Designing a nanobody against PqqD

The target is coenzyme PQQ synthesis protein D (PqqD) from Nocardia, possibly a single domain of it.

Target sequence: MSALTENLTAVVALRPHAVARVTNAGLTMLFDRAKGVMYELNESASTVVGLLAQEPRSLQDIIDALYSEFDGPQEEIAADIQAFIDEFATAGLLTVDAP

Starting nanobody (VHH): EVQLVESGGGLVQAGGSLRLSCAASGFSVSSYNMYWYRQAPGKQRVVVASIIRGIGLQYSNSVKGRFTISRDNAKNTVYLQMNSLKPEDTAVYYCARGDYITDIEGLHWGQGTQVTVSS

Structure prediction before any mutation:
């Protein structure tokens, strides 16, 4: 089972070297200053990074925000969140900690 | 059978442009993470640009603003548009496919296409 179905209270935080900037077009760019990598984020990833840039968030809070903002099938939204968490955790851009 | 065939490499002068293509068969490019890696002589293979589920597009800092990854689902092809090429861009460029788990051991690789940028 994915982390999303097993530990919704886990706290997600951006690492300090993950720096987000919003462009004139409303896209979010995320810079990994440690590895020299740049991301041009899609709409769902932009929403998640926007939340995390304010403060750490529980997985439940992230899920609720995306379900509220996007009208797609919830299973697909959850899969996108899981991919986001897995990819950025592997890249060392976020942490997932038990509360 | 999963196949990835890169093309479009060659010799180009510094400041020039090339467009690499990765023709895919055996799967739909729209359904997977897609990557361009490169390997310069004596160096490790490193990611250059990616299309990643849940994230969007990713670029190494060395190519941002100069390279653009895209895909054409109707042609089942992924592209790397390379502008303002520099001698340090000289490398073999590889197309790769990943599942939602982005372990390098789980990637499917093409054969690579040589890009040589002369000063």
């Amino acid at each position: 089972m994915s982390a999303l179905t097993e530990n919704l209270t886990a706290v997600v935080a951006l690492r300090p070297h993950a720096v987000a900037r919003v462009t004139n077009a409303g896209l979010t760019m995320l810079f990994d200053r440690a590895k020299g990598v740049m991301y041009e984020l899609n709409e769902s990833a932009s929403t998640v990074v926007g939340l995390l840039a304010q403060e750490p968030r529980s997985l439940q809070d992230i899920i609720d925000a995306l379900y509220s903002e996007f009208d797609g099938p919830q299973e697909e939204i959850a899969a996108d969140i899981q991919a986001f968490i897995d990819e950025f955790a592997t890249a060392g851009l976020l942490t997932v900690d038990a509360p | 059978e999963v196949q990835l065939v890169e093309s479009g490499g060659g010799l180009v002068q510094a400041g020039g442009s090339l467009r690499l293509s990765c023709a895919a068969s055996g799967f739909s490019v729209s359904s997977y993470n897609m990557y361009w890696y490169r390997q310069a002589p004596g160096k490790q293979r490193v990611v250059v640009a990616s299309i990643i589920r849940g994230i969007g597009l990713q670029y190494s800092n060395s190519v941002k603003g100069r390279f653009t990854i895209s895909r054409d689902n109707a042609k089942n092809t992924v592209y790397l548009q390379m502008n303002s090429l520099k001698p340090e861009d000289t490398a073999v460029y590889y197309c790769a496919r990943g599942d939602y788990i982005t372990d390098i051991e789980g990637l499917h690789w093409g054969q690579g296409t040589q890009v040589t940028v002369s000063s």

All structures and binding effects here are computed, so experiments might show something different. Numbering is sequential along each chain, with no antibody scheme.

The starting binder sits on the target mainly through CDR2. Its L57, Y59 and framework N61 form backbone hydrogen bonds with E40, M38 and G36, respectively, in a target strand. Binder I55 lies against target Y39, F84, E87 and F88, while binder R53 forms salt bridges with E76 and D80 on a target helix. In CDR1, N33 hydrogen-bonds to target E87. Each step edits the parent sequence, meaning the best binder so far.

Step 1. Problem: I52 in CDR2 rests against target E87, which Y100 in CDR3 only grazes. What does I52V+Y100I do? Solution: Predicted affinity falls sharply, and the parent sequence stays. The variant has no reliable placement, so its contacts are unknown. Both side chains shrink and may give less support near target E87, but their effects cannot be separated.

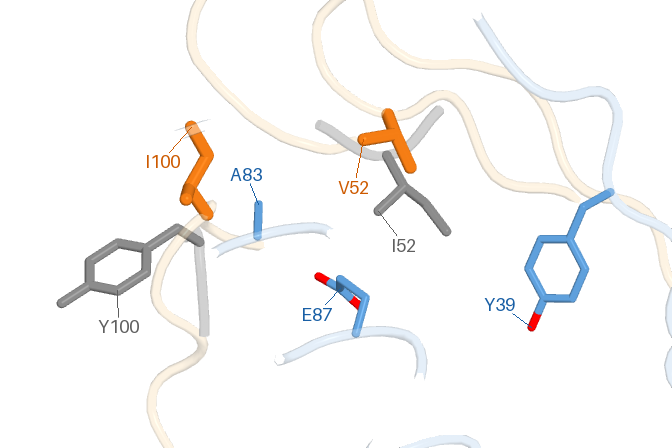
I52V+Y100I laid onto the parent's pose, with old side chains gray, new ones orange, and target Y39, A83 and E87 blue. Dashes in these pictures mark polar contacts in a single prediction; the text follows the consensus of the predictions, so the two can differ.

Step 2. Problem: G56 in CDR2 lightly touches target E40 and N42, and binder Y100 grazes target E87. How does G56S+Y100F fare? Solution: There is a large fall in predicted affinity, and neither edit is kept. No dependable complex emerges. Serine may crowd the loop, or the lost tyrosine hydroxyl may matter.

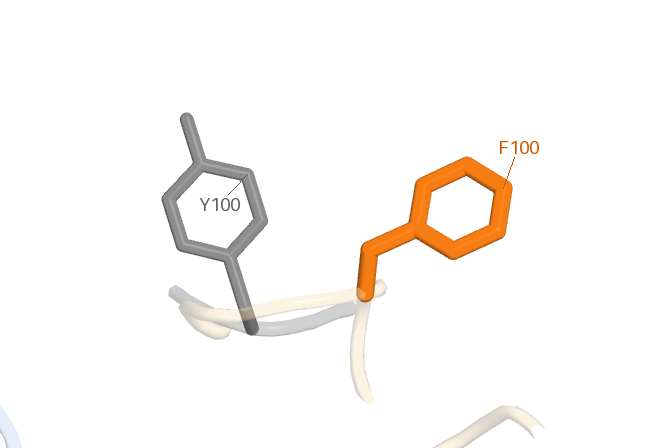
Y100F laid onto the parent's pose, with no target residue close enough to draw.

Step 3. Problem: Binder I55 contacts target Y39, F84, E87 and F88 and bonds to the backbone of target N42, while binder L57 pairs with target E40. What follows from I55D+L57R? Solution: Predicted affinity falls steeply, so both are dropped. The binding mode is uncertain. Placing a charged aspartate among aromatic rings is probably costly, though the arginine may contribute too.

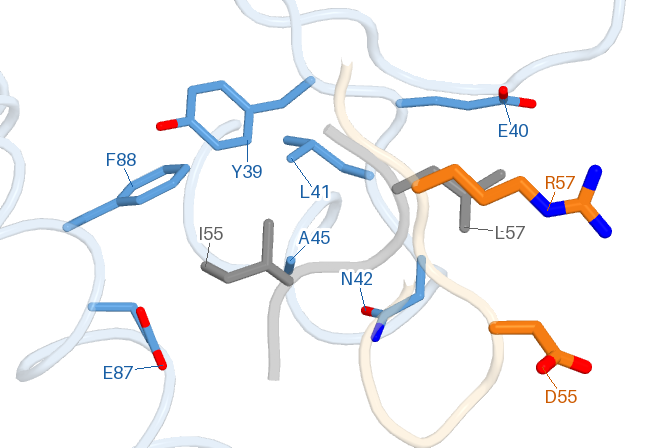
I55D+L57R overlaid on the parent's pose near target Y39, E40, N42, E87 and F88.

Step 4. Problem: Binder G56 brushes target E40 and N42, and its neighbour L57 lies along target E40. What is the effect of G56Q+L57N? Solution: The pair is discarded after a large fall in predicted affinity. No trustworthy pose is found. Glutamine adds bulk and asparagine removes nonpolar surface, and either could disturb the backbone pairing.

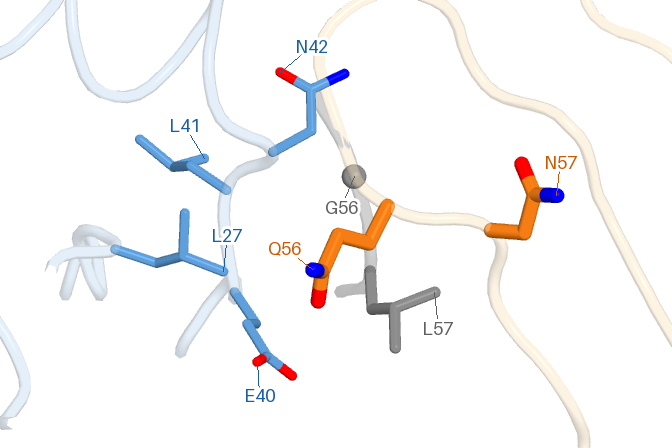
G56Q+L57N beside target L27, E40, L41 and N42.

Step 5. Problem: G54 in CDR2 skims target N42, A45, D80, A83 and F84, while binder I55 rests on the target's aromatic patch. How does G54L+I55S compare? Solution: Predicted affinity falls far below that of the parent sequence, which stands. The variant cannot be placed with confidence. Leucine may lack room, and small, polar serine would cover the rings poorly.

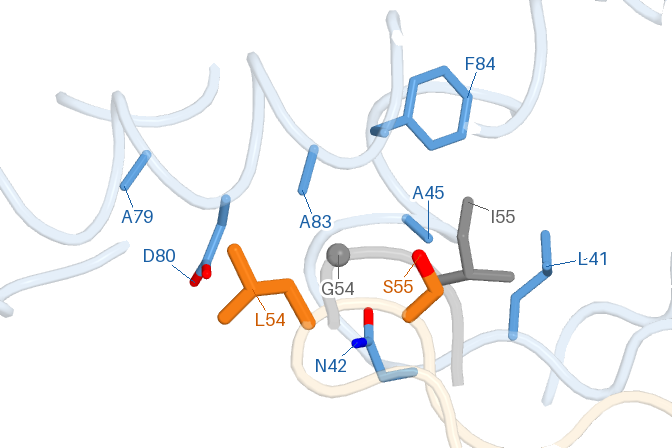
G54L+I55S superposed on the parent's pose near target N42, A45, D80, A83 and F84.

Step 6. Problem: Binder N33 hydrogen-bonds to target E87, and binder G56 sits beside target E40 and N42. What happens with N33S+G56A? Solution: Predicted affinity falls heavily, and neither edit survives. With no credible pose, the cause is open. Serine may be too short for the hydrogen bond, or alanine may restrict a backbone shape that glycine allows.

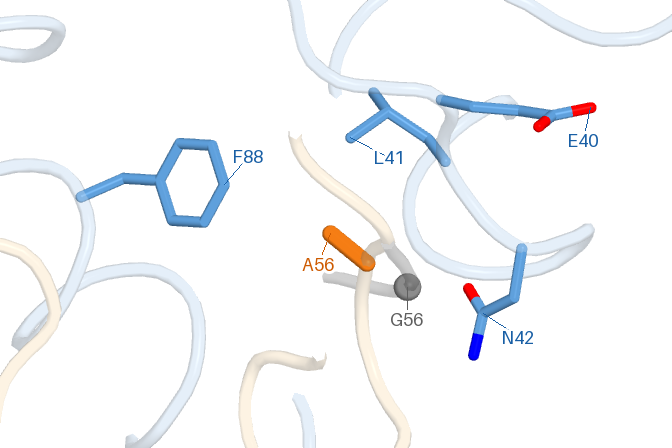
G56A with target E40, L41, N42 and F88.

Step 7. Problem: Binder G54 makes glancing contacts between target N42 and the helix bearing target D80 and F84. What does G54F do alone? Solution: This edit brings a steep fall in predicted affinity and is rejected. The model finds no convincing placement. Glycine's light contacts probably reflect its tiny size in a tight space, where a ring cannot fit.

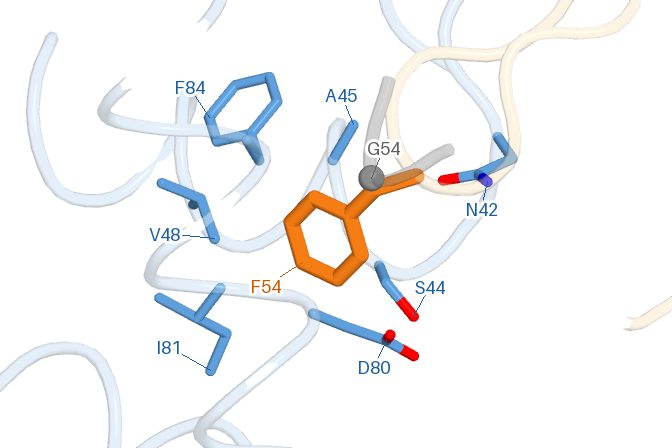
G54F among target N42, S44, A45, V48, D80, I81 and F84.

Step 8. Problem: Binder R53 forms salt bridges with target E76 and D80 and leans on target A83, while binder G56 grazes target E40 and N42. What comes of R53W+G56T? Solution: Predicted affinity falls greatly, leaving the parent sequence in place. The new interface is unresolved. Neutral tryptophan cannot form salt bridges, and branched threonine may strain the loop, so either could be responsible.

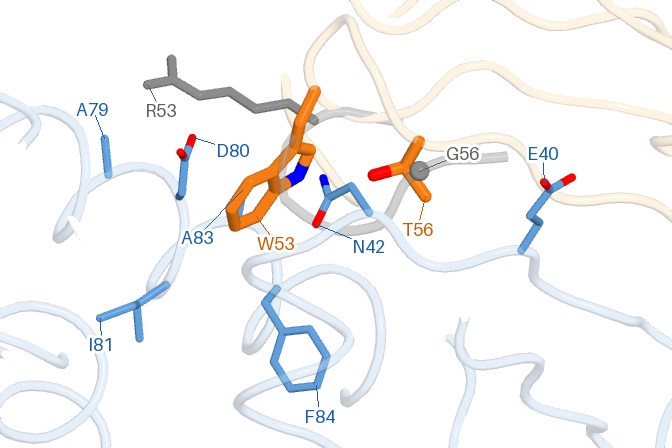
R53W+G56T laid onto the parent's pose near target E40, N42, D80, A83 and F84.

Step 9. Problem: Q58 in CDR2 lies across target V37 and Y39, while I104 in CDR3 has no lasting target contact. How does Q58R+I104D fare? Solution: Predicted affinity rises, and both edits enter the parent sequence. R58 keeps the same partners, and binder R53 gains contact with target A79. Arginine's long chain can cover the strand while its charge may suit this acidic target, but an indirect effect of D104 remains possible.

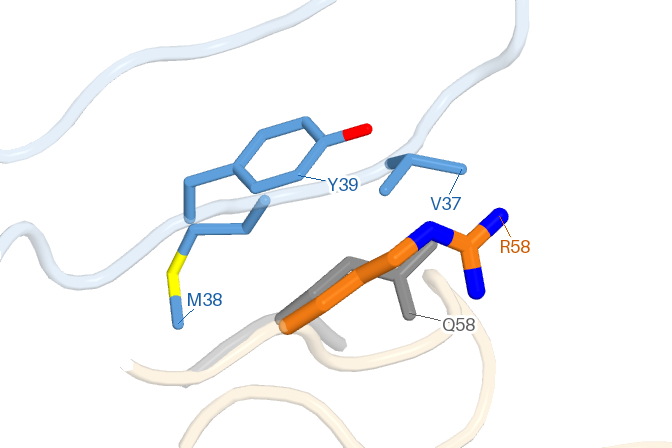
Q58R beside target V37, M38 and Y39.

Step 10. Problem: I101 in CDR3 makes no persistent contact with the target. What is the effect of I101L? Solution: Predicted affinity falls sharply, so isoleucine stays. No reliable pose remains, and the contacts do not explain why. Moving the side-chain branch might alter how CDR3 folds against the nanobody.

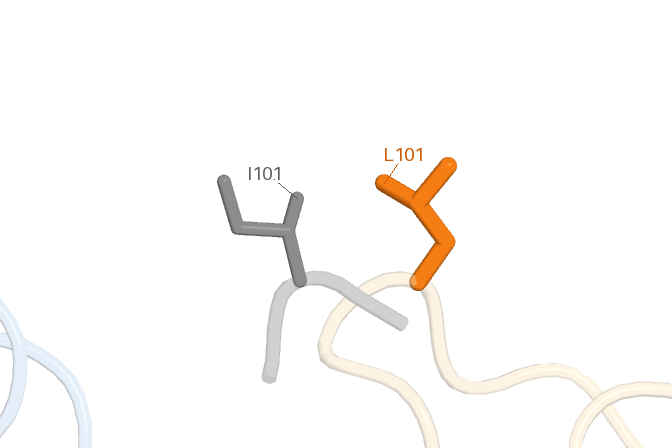
I101L overlaid on the parent's pose, with no target residue near enough to show.

Step 11. Problem: In the current parent sequence, Y100 just reaches target A83. What does Y100R do? Solution: The edit is carried forward with a rise in predicted affinity. R100 has no stable target partner, so no specific bond explains the gain. Longer-range attraction to the acidic target helix is plausible, and is something the isoleucine and phenylalanine tried here earlier could not offer.

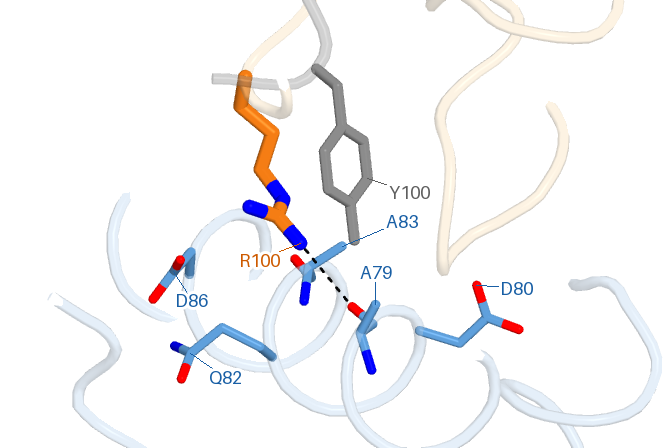
Y100R with target A79, D80, Q82, A83 and D86.

Step 12. Problem: Binder R58 covers target V37 and Y39, and binder R100 has no regular partner. What follows from R58E+R100Y? Solution: A large fall in predicted affinity leaves both arginines in place. The variant lacks a dependable pose, yet differs from the step 9 design only by E58. That implicates glutamate, which the acidic target may repel.

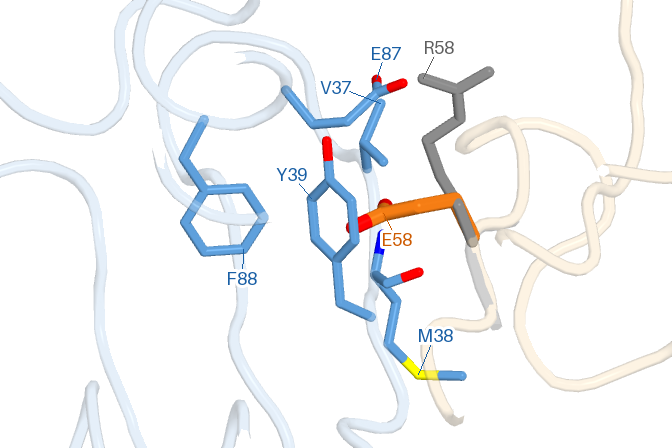
R58E superposed on the parent's pose near target V37, M38, Y39, E87 and F88.

Step 13. Problem: Y59 in CDR2 rests on target M38 and bonds to its backbone, while binder R100 holds no steady contact. How does Y59N+R100I compare? Solution: Predicted affinity falls a long way, and the pair is set aside. Its placement is uncertain. Losing the ring against methionine and losing a positive charge could both contribute.

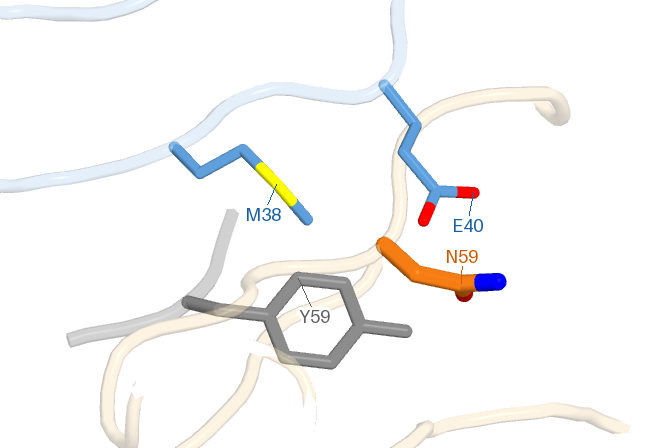
Y59N laid onto the parent's pose beside target M38 and E40.

Step 14. Problem: Binder G56 still lightly touches target E40 and N42. What does G56S do by itself? Solution: Predicted affinity falls steeply, and glycine is retained. No convincing complex forms in the model. Serine alone may thus explain step 2, and the position seems to need glycine's small size or backbone freedom.

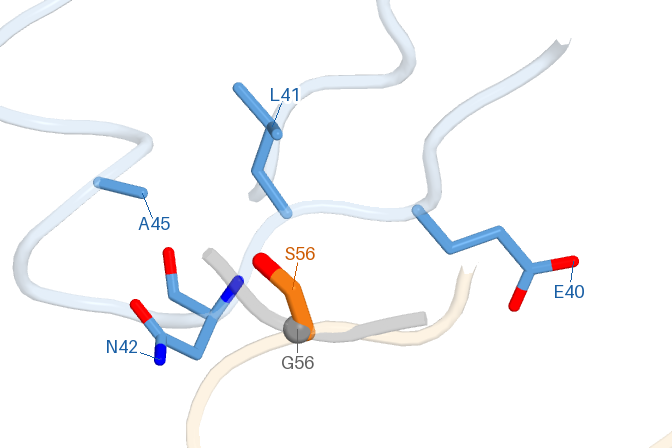
G56S overlaid on the parent's pose near target E40, L41, N42 and A45.

Step 15. Problem: Target E40 and N42, which binder G56 brushes, can both form hydrogen bonds. What happens with G56H? Solution: The fall in predicted affinity is large, and the edit is dropped. No secure pose is found. Any bond histidine could offer is probably outweighed by crowding or strain next to the paired backbones.

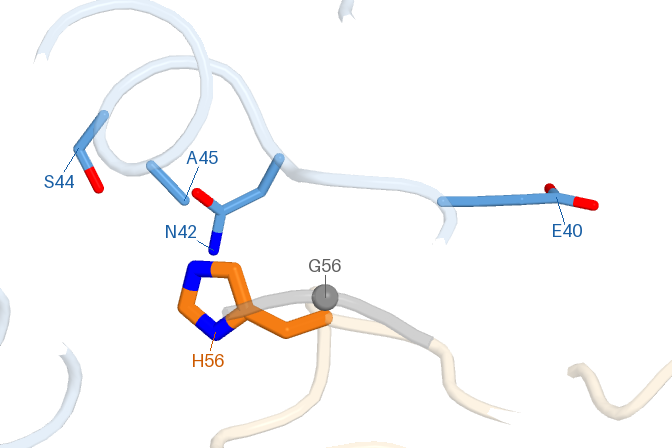
G56H superposed on the parent's pose near target E40, N42, S44 and A45.

Step 16. Problem: Binder G54 skims target N42, S44, A45, D80, A83 and F84, and binder G56 grazes target E40 and N42. What comes of G54R+G56Y? Solution: Both glycines stay, because predicted affinity falls drastically. The binding mode is unresolved. Each position has already resisted a single edit, suggesting that poor fit overrides any attraction between arginine and target D80.

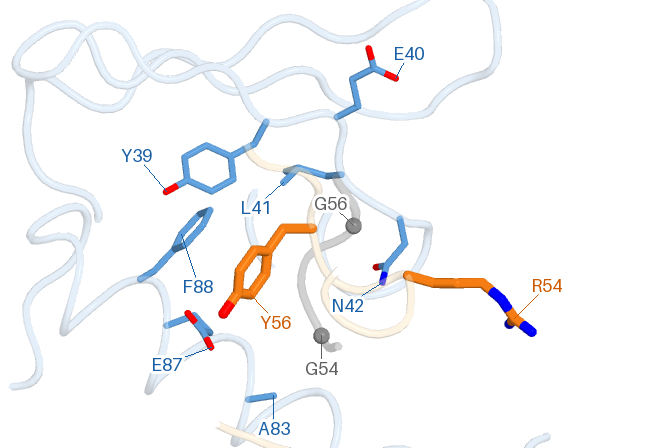
G54R+G56Y laid onto the parent's pose near target Y39, E40, N42, A83 and E87.

Step 17. Problem: Binder I55 sits against target Y39, F84, E87 and F88, while E105 in CDR3 has no sustained target contact. How does I55V+E105S fare? Solution: Predicted affinity rises, and both edits join the parent sequence. V55 keeps those partners and the backbone bond to target N42. Valine may fit more comfortably, or removing glutamate may ease repulsion from the target; the unchanged partners do not settle which.

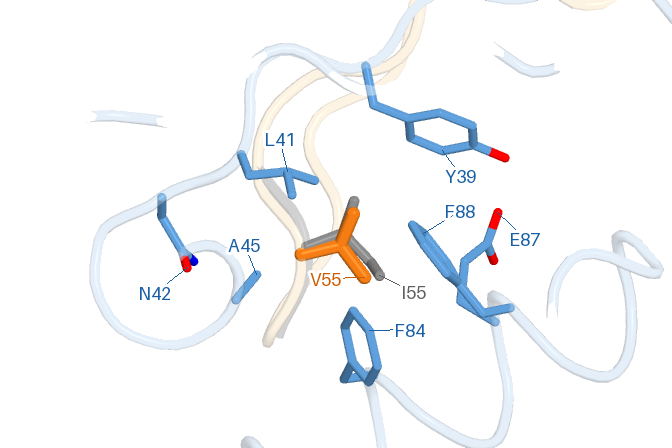
I55V among target Y39, N42, F84, E87 and F88.

Step 18. Problem: Binder V55 contacts target Y39, F84, E87 and F88, and binder R58 covers target V37 and Y39, now also hydrogen-bonding to the latter. What does V55I+R58M do? Solution: Predicted affinity falls sharply, and the parent sequence is kept. I55 retains target F84, F88 and the N42 backbone bond but loses target Y39 and E87. M58 keeps the packing without the hydrogen bond. Binder I52 shifts from target E87 to Y39, binder G54 and N61 gain backbone bonds to target N42 and G36, and binder R53 loses its salt bridges. The loop appears to shift at the expense of charge pairing. Since earlier parent sequences tolerate I55, R58M is the likelier cause, though it is not tested alone.

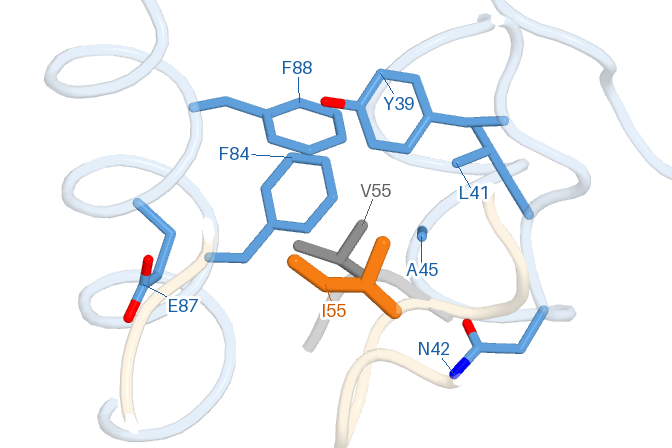
V55I among target Y39, N42, F84, E87 and F88.

The best design overall comes from step 17 and carries Q58R+I104D, Y100R and I55V+E105S. Its interface is modelled with confidence, and its predicted affinity is far above that of the start.

Final sequence: EVQLVESGGGLVQAGGSLRLSCAASGFSVSSYNMYWYRQAPGKQRVVVASIIRGVGLRYSNSVKGRFTISRDNAKNTVYLQMNSLKPEDTAVYYCARGDRITDDSGLHWGQGTQVTVSS

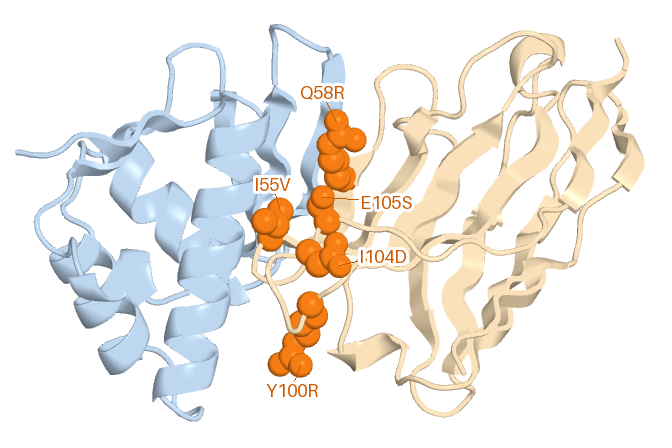
The final complex, with the target pale blue, the binder pale orange and side chains that differ from the start as orange spheres.

For this target, the predictions favor an interface carried by CDR2. Binder V55, L57 and Y59 pair their backbones with target N42, E40 and M38, and framework N61 and K64 extend the contact to target G36. Position 55 suits a branched, nonpolar side chain, valine or isoleucine, against target Y39, F84 and F88, with glycine on either side at 54 and 56. Arginine is favored at 53 to reach target E76 and D80, and at 58 to lie over target V37 and Y39. Binder I52, L57 and Y59 supply packing that seems worth keeping, although each is edited only alongside another position. In CDR3, the predictions prefer arginine to tyrosine at 100 and isoleucine to leucine at 101, even without steady target contact.

The predictions most clearly disfavor replacing either glycine or putting glutamate at 58. Less certainly, because the evidence comes from paired edits, they also argue against a polar or charged residue at 55 and against giving up the positive charge at 53 or 58.